The target is the HTH dtxR-type domain-containing protein from Halobacteria.

Target sequence: MASASGSHGEFCTATHPNHCVERGPGRYLTAIYWIAGESDCRARPGSIGDRLGVEPASVTEMFVRLDDAGLVDYEKQRGVVPTDRGETVARELAWRQCAVRTFFAARLDAELDAGTAYRIGYTLPEQGVERLAELVGHRAESPCCGAGSDGDCFFGARS

Starting binder, a 65-residue minibinder: MSEEFRRGRSVERLKKALLELAEVFREHSPDPWYLFELALEAAKRNRNGKGPRIVREARRLIEEL

In silico complex, binder last:
């Protein structure tokens, strides 16, 4: 029976992404979400590899793992796109990453590298990420919004 | 405006932001020292050259928590 509110069980909800995906694969899922969303096309291994600074072989291995987990729809000759479940998880992880990056940029005048921002956002509970977002305010300029957003700030497009 | 006035406000903004960050990690992380240390190491690669200063000030704040 399909769960209400997008949860796939007691352990995997949008508010607890570490119950839905491990930290490493989750970074790939988030990159897939960004790239597929930017192009409105399937993400290619080369694009993901360039974004994450990893070799193509590692990327395709991760696509298979994410596909097996039901988080992406991977077609070897066409690339990868998140499933509905994968998109829900990726949107939460991306929001967490962007809240952290925005806090460092706006409050510490520091451009935090994407990998570290992801790890912090993945590790903090939702209330911690929400507190960071509150401290910078709704209107803060976000590096993620400027780096390819379609005009909406990630804080306003969280859901 | 004098550079000393702008510099003084910049330093105070930095200290306030680091305190807020420390409180978030302390209040919401089961291992706040790990997260804060990770963030400090990443700040060293700050492109506008403030990384080493951010690291030093943040270490002092951690020792006060």
């Amino acid at each position: 029976m399909a769960s209400a509110s997008g949860s796939h069980g007691e352990f995997c909800t949008a508010t607890h992404p570490n119950h839905c995906v491990e930290r490493g694969p989750g970074r790939y899922l988030t990159a897939i979400y960004w790239i597929a969303g930017e192009s409105d096309c399937r993400a290619r291994p080369g694009s993901i590899g360039d974004r994450l600074g990893v070799e193509p072989a590692s990327v395709t291995e991760m696509f298979v793992r994410l596909d097996d987990a039901g988080l992406v729809d991977y077609e070897k000759q066409r690339g990868v796109v998140p499933t509905d479940r994968g998109e829900t998880v990726a949107r939460e992880l991306a929001w967490r990453q962007c809240a952290v990056r925005t806090f460092f940029a706006a409050r510490l005048d520091a451009e935090l590298d994407a990998g570290t921002a992801y790890r912090i956002g993945y590790t903090l509970p939702e209330q911690g990420v929400e507190r960071l977002a509150e401290l910078v305010g709704h209107r803060a300029e976000s590096p993620c919004c400027g780096a390819g957003s379609d005009g909406d700030c990630f804080f306003g497009a969280r859901s | 405006m004098s550079e000393e006035f702008r510099r003084g406000r910049s330093v105070e903004r930095l200290k306030k932001a680091l305190l807020e960050l420390a409180e978030v990690f302390r209040e919401h992380s089961p291992d706040p020292w790990y997260l804060f240390e990770l963030a400090l190491e990443a700040a060293k690669r700050n492109r506008n050259g403030k990384g080493p200063r951010i690291v030093r000030e943040a270490r002092r704040l951690i020792e006060e928590l």

Everything I show you here, structures and outcomes alike, is computed by a model; none of it is measured at the bench.

The first mutant carries two substitutions, A43V near the end of the binder's helix 2 and R47->H in the loop that follows. By the score it is far superior to the starting design, so both changes carry forward and this becomes the incumbent. A43 has no steady contact with the target, and V43 only comes near the target's L108. R47 lies against the target's E111 and forms a salt bridge with it. H47 gives that up, rests on D109 and hydrogen-bonds to the backbone of L108. A plausible reading is that a polar aromatic ring suits this loop at least as well as a full positive charge, but the two substitutions arrive together and we can't divide the credit.

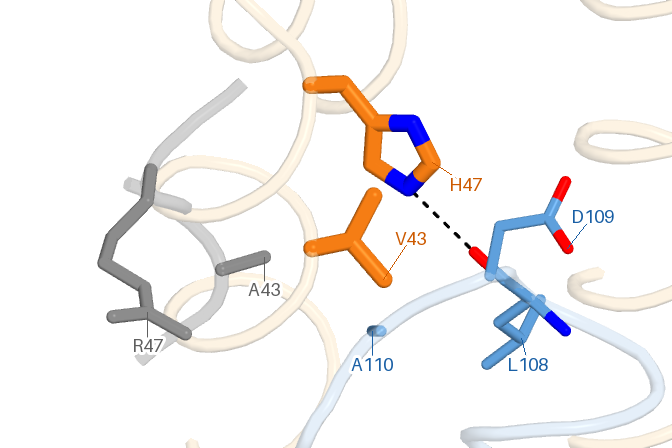
Close-up of R47->H and A43->V, with the old binder laid onto the new pose: old side chains gray, new ones orange, and the target's L108, D109 and A110 in blue. Throughout, dashed lines are the polar contacts of just the one model drawn; the discussion ignores those that don't recur across predictions.

Next, V24->M in helix 1 together with H47->A in the loop. This mutant ranks far worse, and the incumbent stays. In the incumbent, V24 nestles against the target's G128, R131 and L132, while H47 holds the contacts we just met. The model settles on no trustworthy pose for the mutant, so there are no new contacts to compare. Alanine can't make the side-chain hydrogen bond that histidine makes, which may be part of the loss; the methionine may matter just as much.

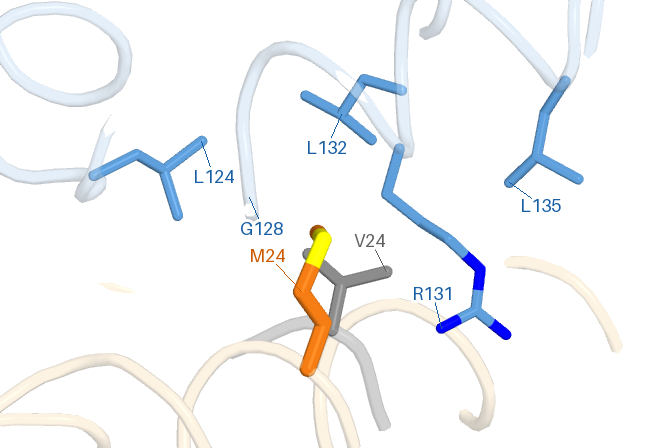
Close-up of V24->M, with the target's L124, G128, R131, L132 and L135.

Now two substitutions in helix 2: L35->S and A39->V. The result is far inferior by the score, and neither is kept. L35 sits on the target's I120 and T123, and A39 sits on F104. Again the model gives no pose we can rely on. Serine is small and polar where leucine is greasy, so lost hydrophobic contact is a reasonable suspicion. What the valine contributes, this mutant can't tell us.

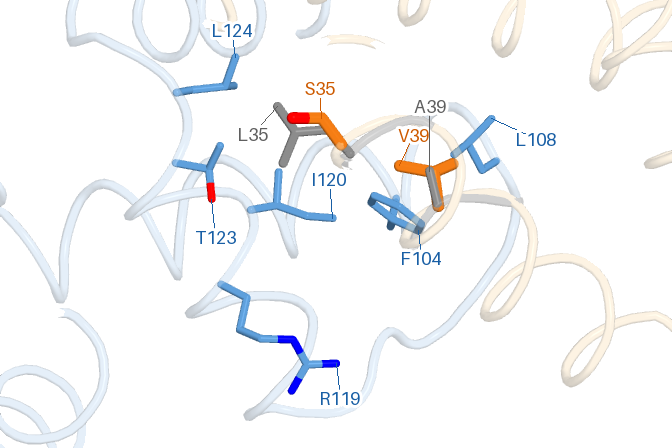
Close-up of L35->S and A39->V, with the target's F104, L108, R119, I120, T123 and L124.

A single substitution this time, L18->W in helix 1. It ranks about level with the incumbent, which stays in place. Both side chains rest on the target's L108, so one hydrophobic group replaces another. Around it, contacts trade places: R45 picks up a salt bridge with the target's D113 and A42 gains contact with L112 and T116, while L21 loses L132 and H47 loses both its hydrogen bond to L108 and its contact with D109. Perhaps the gains and losses roughly cancel.

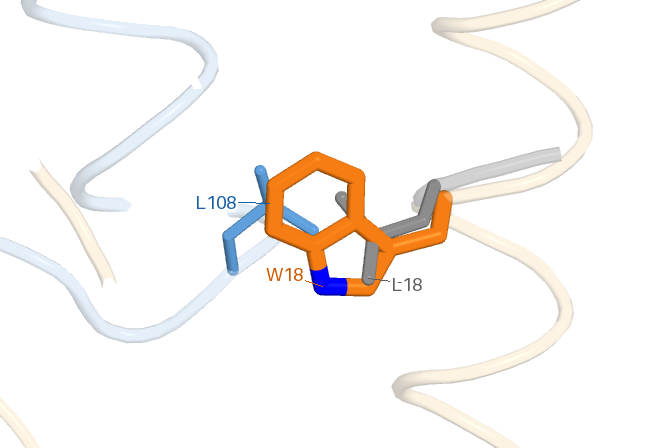
Close-up of L18->W, with the target's L108.

One helical turn earlier in helix 1 we try L14->R, alone. By the score there is little to separate it from the incumbent, and it isn't carried forward. L14 packs against the target's L108. R14 still does, and adds a salt bridge with D109; elsewhere, R45 pairs with D113. Opposite charges make sense of the new bridges, yet they bring no clear gain. An extra salt bridge in the model is evidently no guarantee of a better rank.

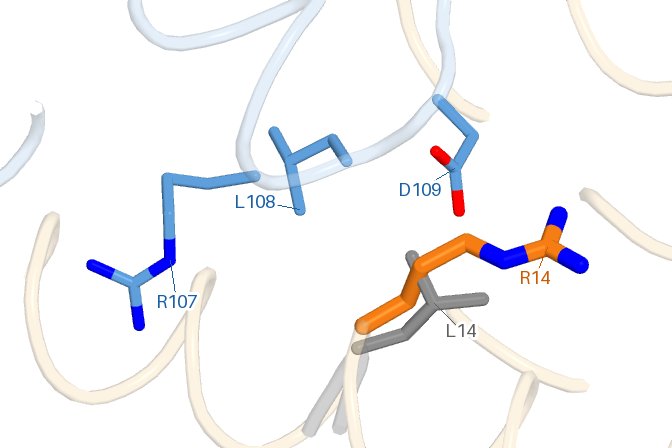
Close-up of L14->R, with the target's R107, L108 and D109.

Staying in helix 1, the next mutant combines E20->L and F25->W. It ranks far worse than the incumbent and is dropped. E20 forms a salt bridge with the target's R107 and also touches L135; F25 fills in against I120 and L124. The mutant has no dependable pose. Leucine has no charge to offer R107, so losing that pairing may hurt, but the larger ring at 25 changes at the same time and the blame can't be assigned.

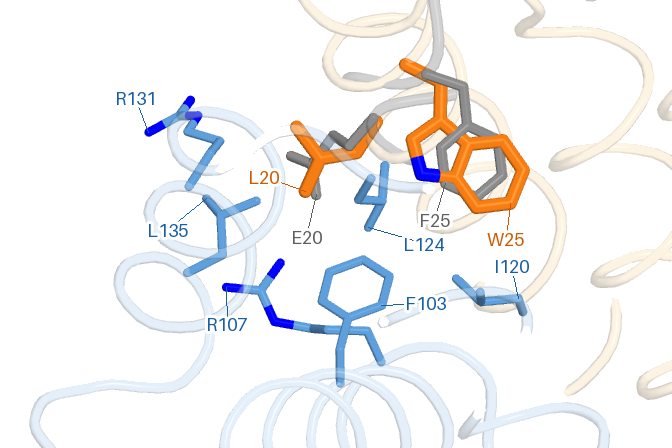
Close-up of E20->L and F25->W, with the target's F103, R107, I120, L124, R131 and L135.

Consider E23->R, also in helix 1 and on its own. This one is superior by the score, and R23 joins the incumbent. It reverses a charge, from negative to positive, yet neither side chain keeps any steady contact with the target. Since nothing else changes, the improvement belongs to this substitution, but the contacts don't say why.

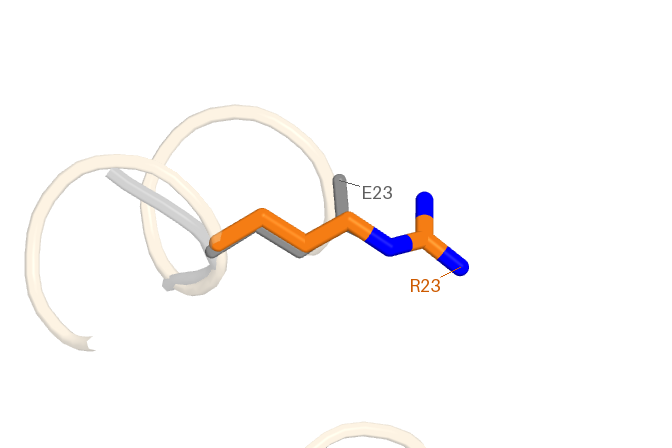
Close-up of E23->R, where no target residue is close enough to be drawn.

Back in helix 2, A39->L tests a bigger side chain at a position we've seen before, now without a partner. The mutant ranks worse, and A39 stays. Both alanine and leucine pack on the target's F104. R45 gains a salt bridge with D113 and a hydrogen bond to T116, but R13 loses its salt bridge with D109 and H47 its contact with the same residue. My inference is that the added bulk costs more than it contributes here.

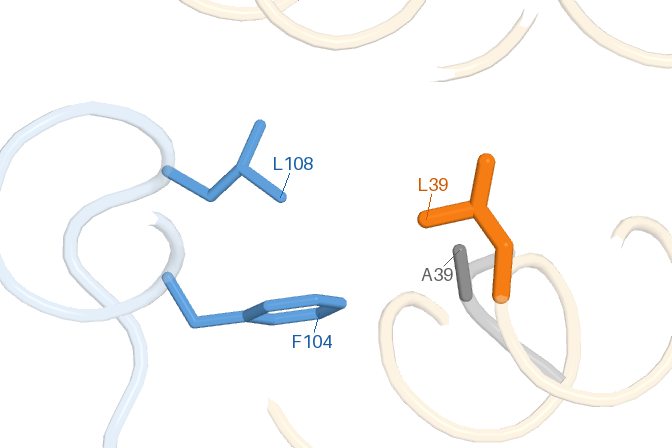
Close-up of A39->L, with the target's F104 and L108.

The next pair is L14->D and L21->V, both in helix 1. It comes out far inferior by the score, and the incumbent holds. D14 only grazes the target's R107 and L108, where L14 packs firmly on L108. L21 reaches F103, F104 and L132; V21 keeps F103 alone. H47 also lets go of D109, though R45 gains its bridge to D113. A shorter side chain at 21 and a charged one at 14 both reduce hydrophobic contact, which fits the drop, but we can't weigh one against the other.

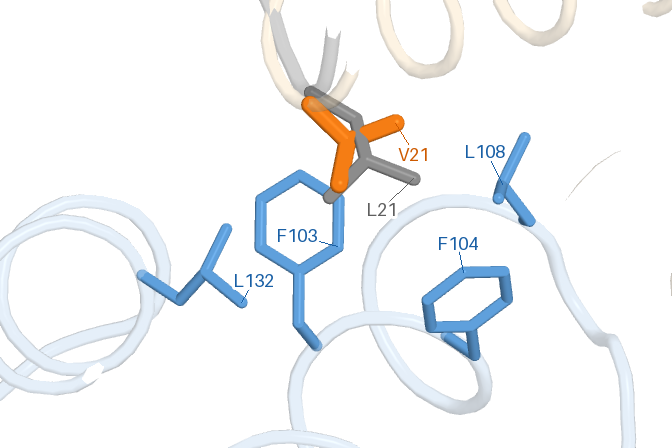
Close-up of L21->V, with the target's F103, F104, L108 and L132.

Position 21 again, now L21->H, combined with V43->A in helix 2. The mutant ranks far worse, and both residues revert. L21 is the leucine lying among F103, F104 and L132, while V43 now packs on L108. The model finds no pose worth trusting. Histidine is more polar than leucine and alanine is smaller than valine, so either could weaken a greasy contact; the pair doesn't tell us which does.

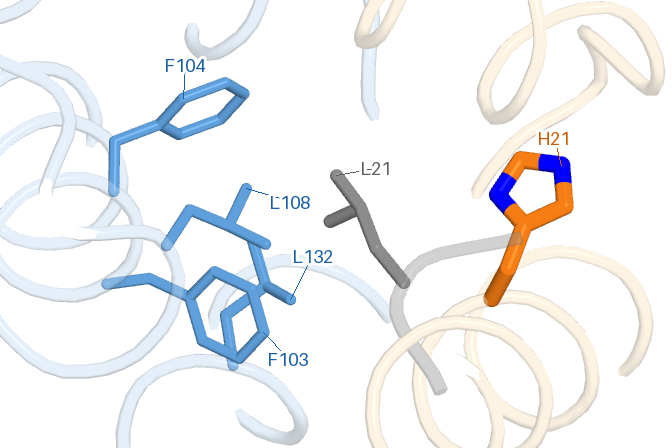
Close-up of L21->H, with the variant laid onto the earlier design's pose and the target's F103, F104, L108 and L132.

Now V43->W, with H47->Q in the loop. By the score this mutant is inferior, and the incumbent remains. That may surprise you, because W43 touches both F104 and L108 and hydrogen-bonds to the backbone of L108. A42 and R45 gain contacts too. Q47, however, only skims L108, D109 and A110, without histidine's hydrogen bond. More contact at 43 doesn't rescue the rank, and the contacts alone don't settle why.

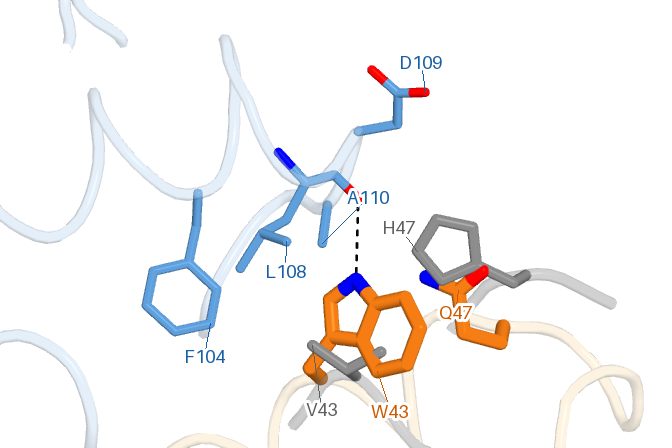
Close-up of V43->W and H47->Q, with the target's F104, L108, D109 and A110.

Two trims in helix 1 come next: L14->A and F25->M. The combination ranks worse and goes no further. A14 merely brushes R107 and L108, and M25 has only light contact with I120 and L124, where phenylalanine packs well. R13 also loses its salt bridge with D109. Alanine is smaller than leucine, and methionine lacks an aromatic ring, so thinner hydrophobic contact is the likely theme, with the two shares unknown.

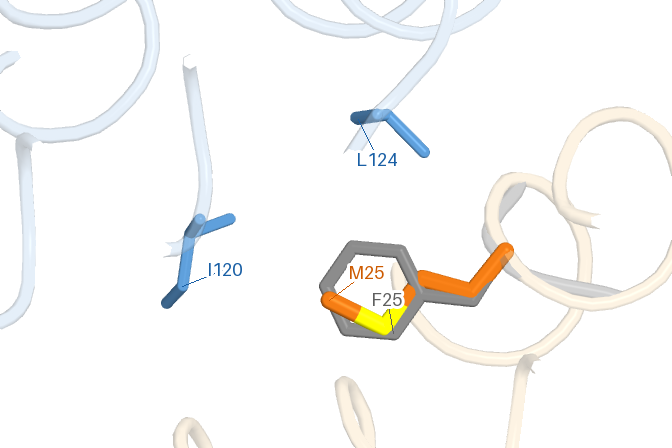
Close-up of F25->M, with the target's I120 and L124.

A quiet position now: D31->N, in the loop between helices 1 and 2. The score puts it on a par with the incumbent, and D31 is retained. The substitution removes a negative charge, but neither residue has a steady contact with the target. That fits a position whose charge matters little to this interface.

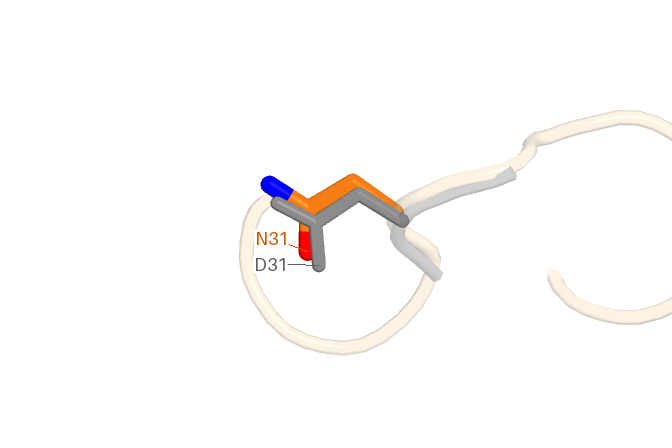
Close-up of D31->N, where no target residue is close enough to be drawn.

H47->Q returns, this time alongside G49->E, further along the same loop. The mutant ranks about the same, and the incumbent is unchanged. Q47 once more grazes L108 and D109 and loses the hydrogen bond, while position 49 touches nothing steadily before or after. So the weaker contact at 47 is tolerated in this pairing, unless E49 quietly offsets a cost.

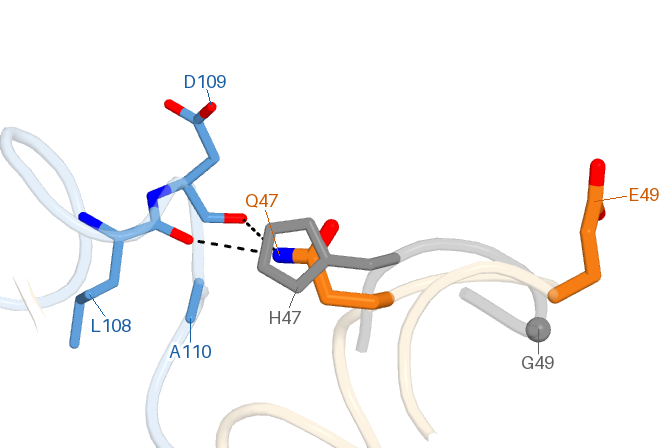
Close-up of H47->Q and G49->E, with the target's L108, D109 and A110.

Next, two aspartates: L14->D in helix 1 and A42->D in helix 2. This mutant is inferior by the score, and neither stays. D42 makes many more contacts than A42, including hydrogen bonds to T116 and to the backbone of D113, but it also puts its negative charge near D113's own. Meanwhile R13 loses its bridge to D109, and N46 and H47 lose contacts. Like charges repel, which may offset those hydrogen bonds; D14 may add its own cost.

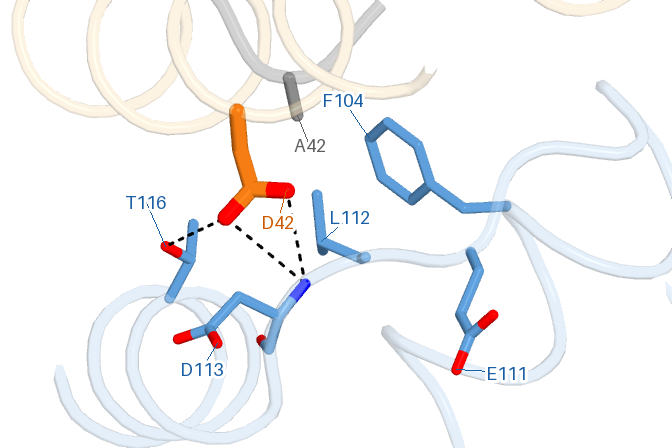
Close-up of A42->D, with the target's F104, E111, L112, D113 and T116.

Then F25->Y in helix 1 with V43->N in helix 2. It ranks far worse, and both are discarded. F25 packs on I120 and L124, and V43 on L108. No believable pose emerges for the mutant. Each substitution brings a polar group to a hydrophobic contact, a sensible suspect, though we can't say which one does the damage.

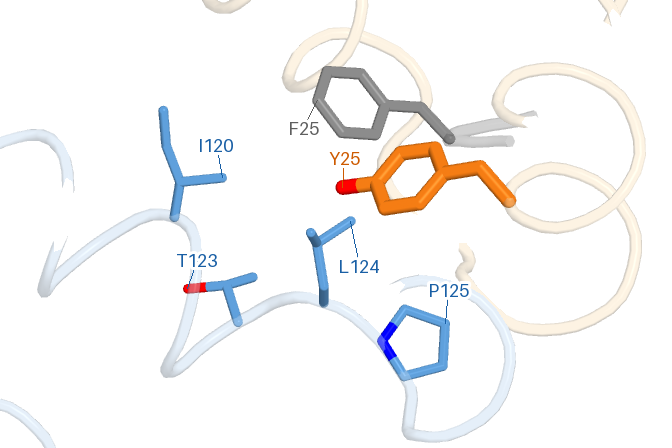
Close-up of F25->Y, with the target's I120, T123, L124 and P125.

Finally, F36->V and A42->G, both in helix 2. This mutant is superior by the score, and both substitutions become part of the incumbent. Position 36 has no steady target contact in either form. A42 lightly touches F104 and L112; G42 keeps only a light touch on L112. The interface gains nothing obvious, so the contacts leave the improvement unexplained, and the credit stays shared.

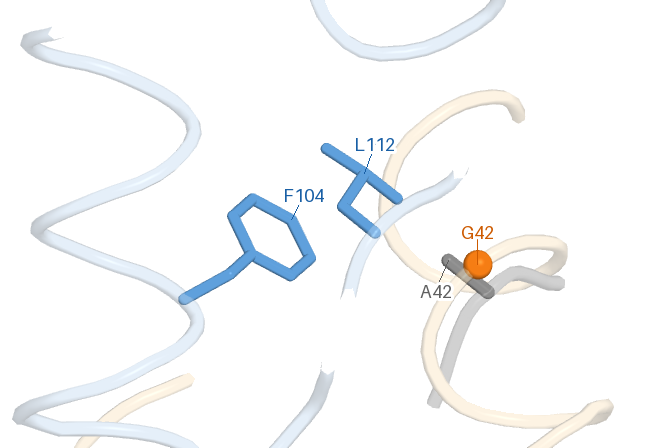
Close-up of A42->G, with the target's F104 and L112.

That last mutant is the overall best, far superior by the score to the starting design. It carries V36, G42, V43, H47 and R23.

Final binder: MSEEFRRGRSVERLKKALLELARVFREHSPDPWYLVELALEGVKRNHNGKGPRIVREARRLIEEL

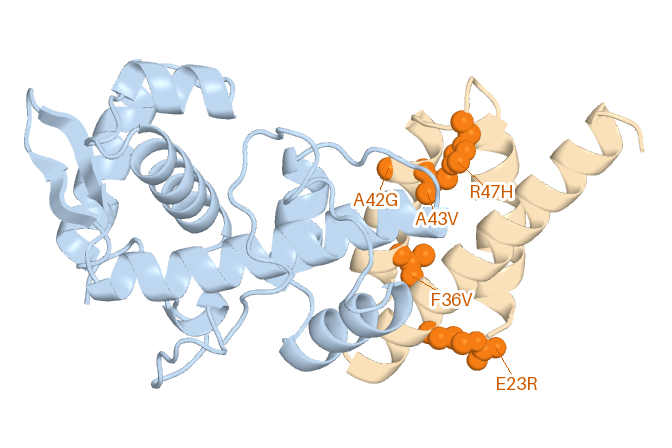
The whole final complex, with the target in pale blue, the binder in pale orange, and the side chains that differ from the start as orange spheres.

So what do the predictions favor against this target? First, a greasy face on helix 1. L14, L18 and L21 meet the target's L108, F103, F104 and L132, and F25 covers I120 and L124. Keep 21 hydrophobic and full-sized, and 25 phenylalanine: every alternative tried there ranks worse, though always with a partner. Positions 14 and 18 are more forgiving, since arginine and tryptophan, each alone, hold level.

On helix 2, L35 sits on I120, T123 and L124, and serine there belongs to a failing pair. Keep 39 small beside F104; leucine alone ranks worse. At 43, a mid-sized valine is the safest choice seen, with alanine, asparagine and tryptophan all in losing pairs.

Then match charges. E20 faces the target's R107, while R13 and R45 face D109 and D113. Avoid placing an acid near D113. In the loop, H47 meets L108 and D109; glutamine gives mixed results and alanine appears only in a poor pair.

Last, look beyond the contacts. R23 helps on its own without touching the target, and the final pair helps without adding contacts. Counting contacts alone would miss both.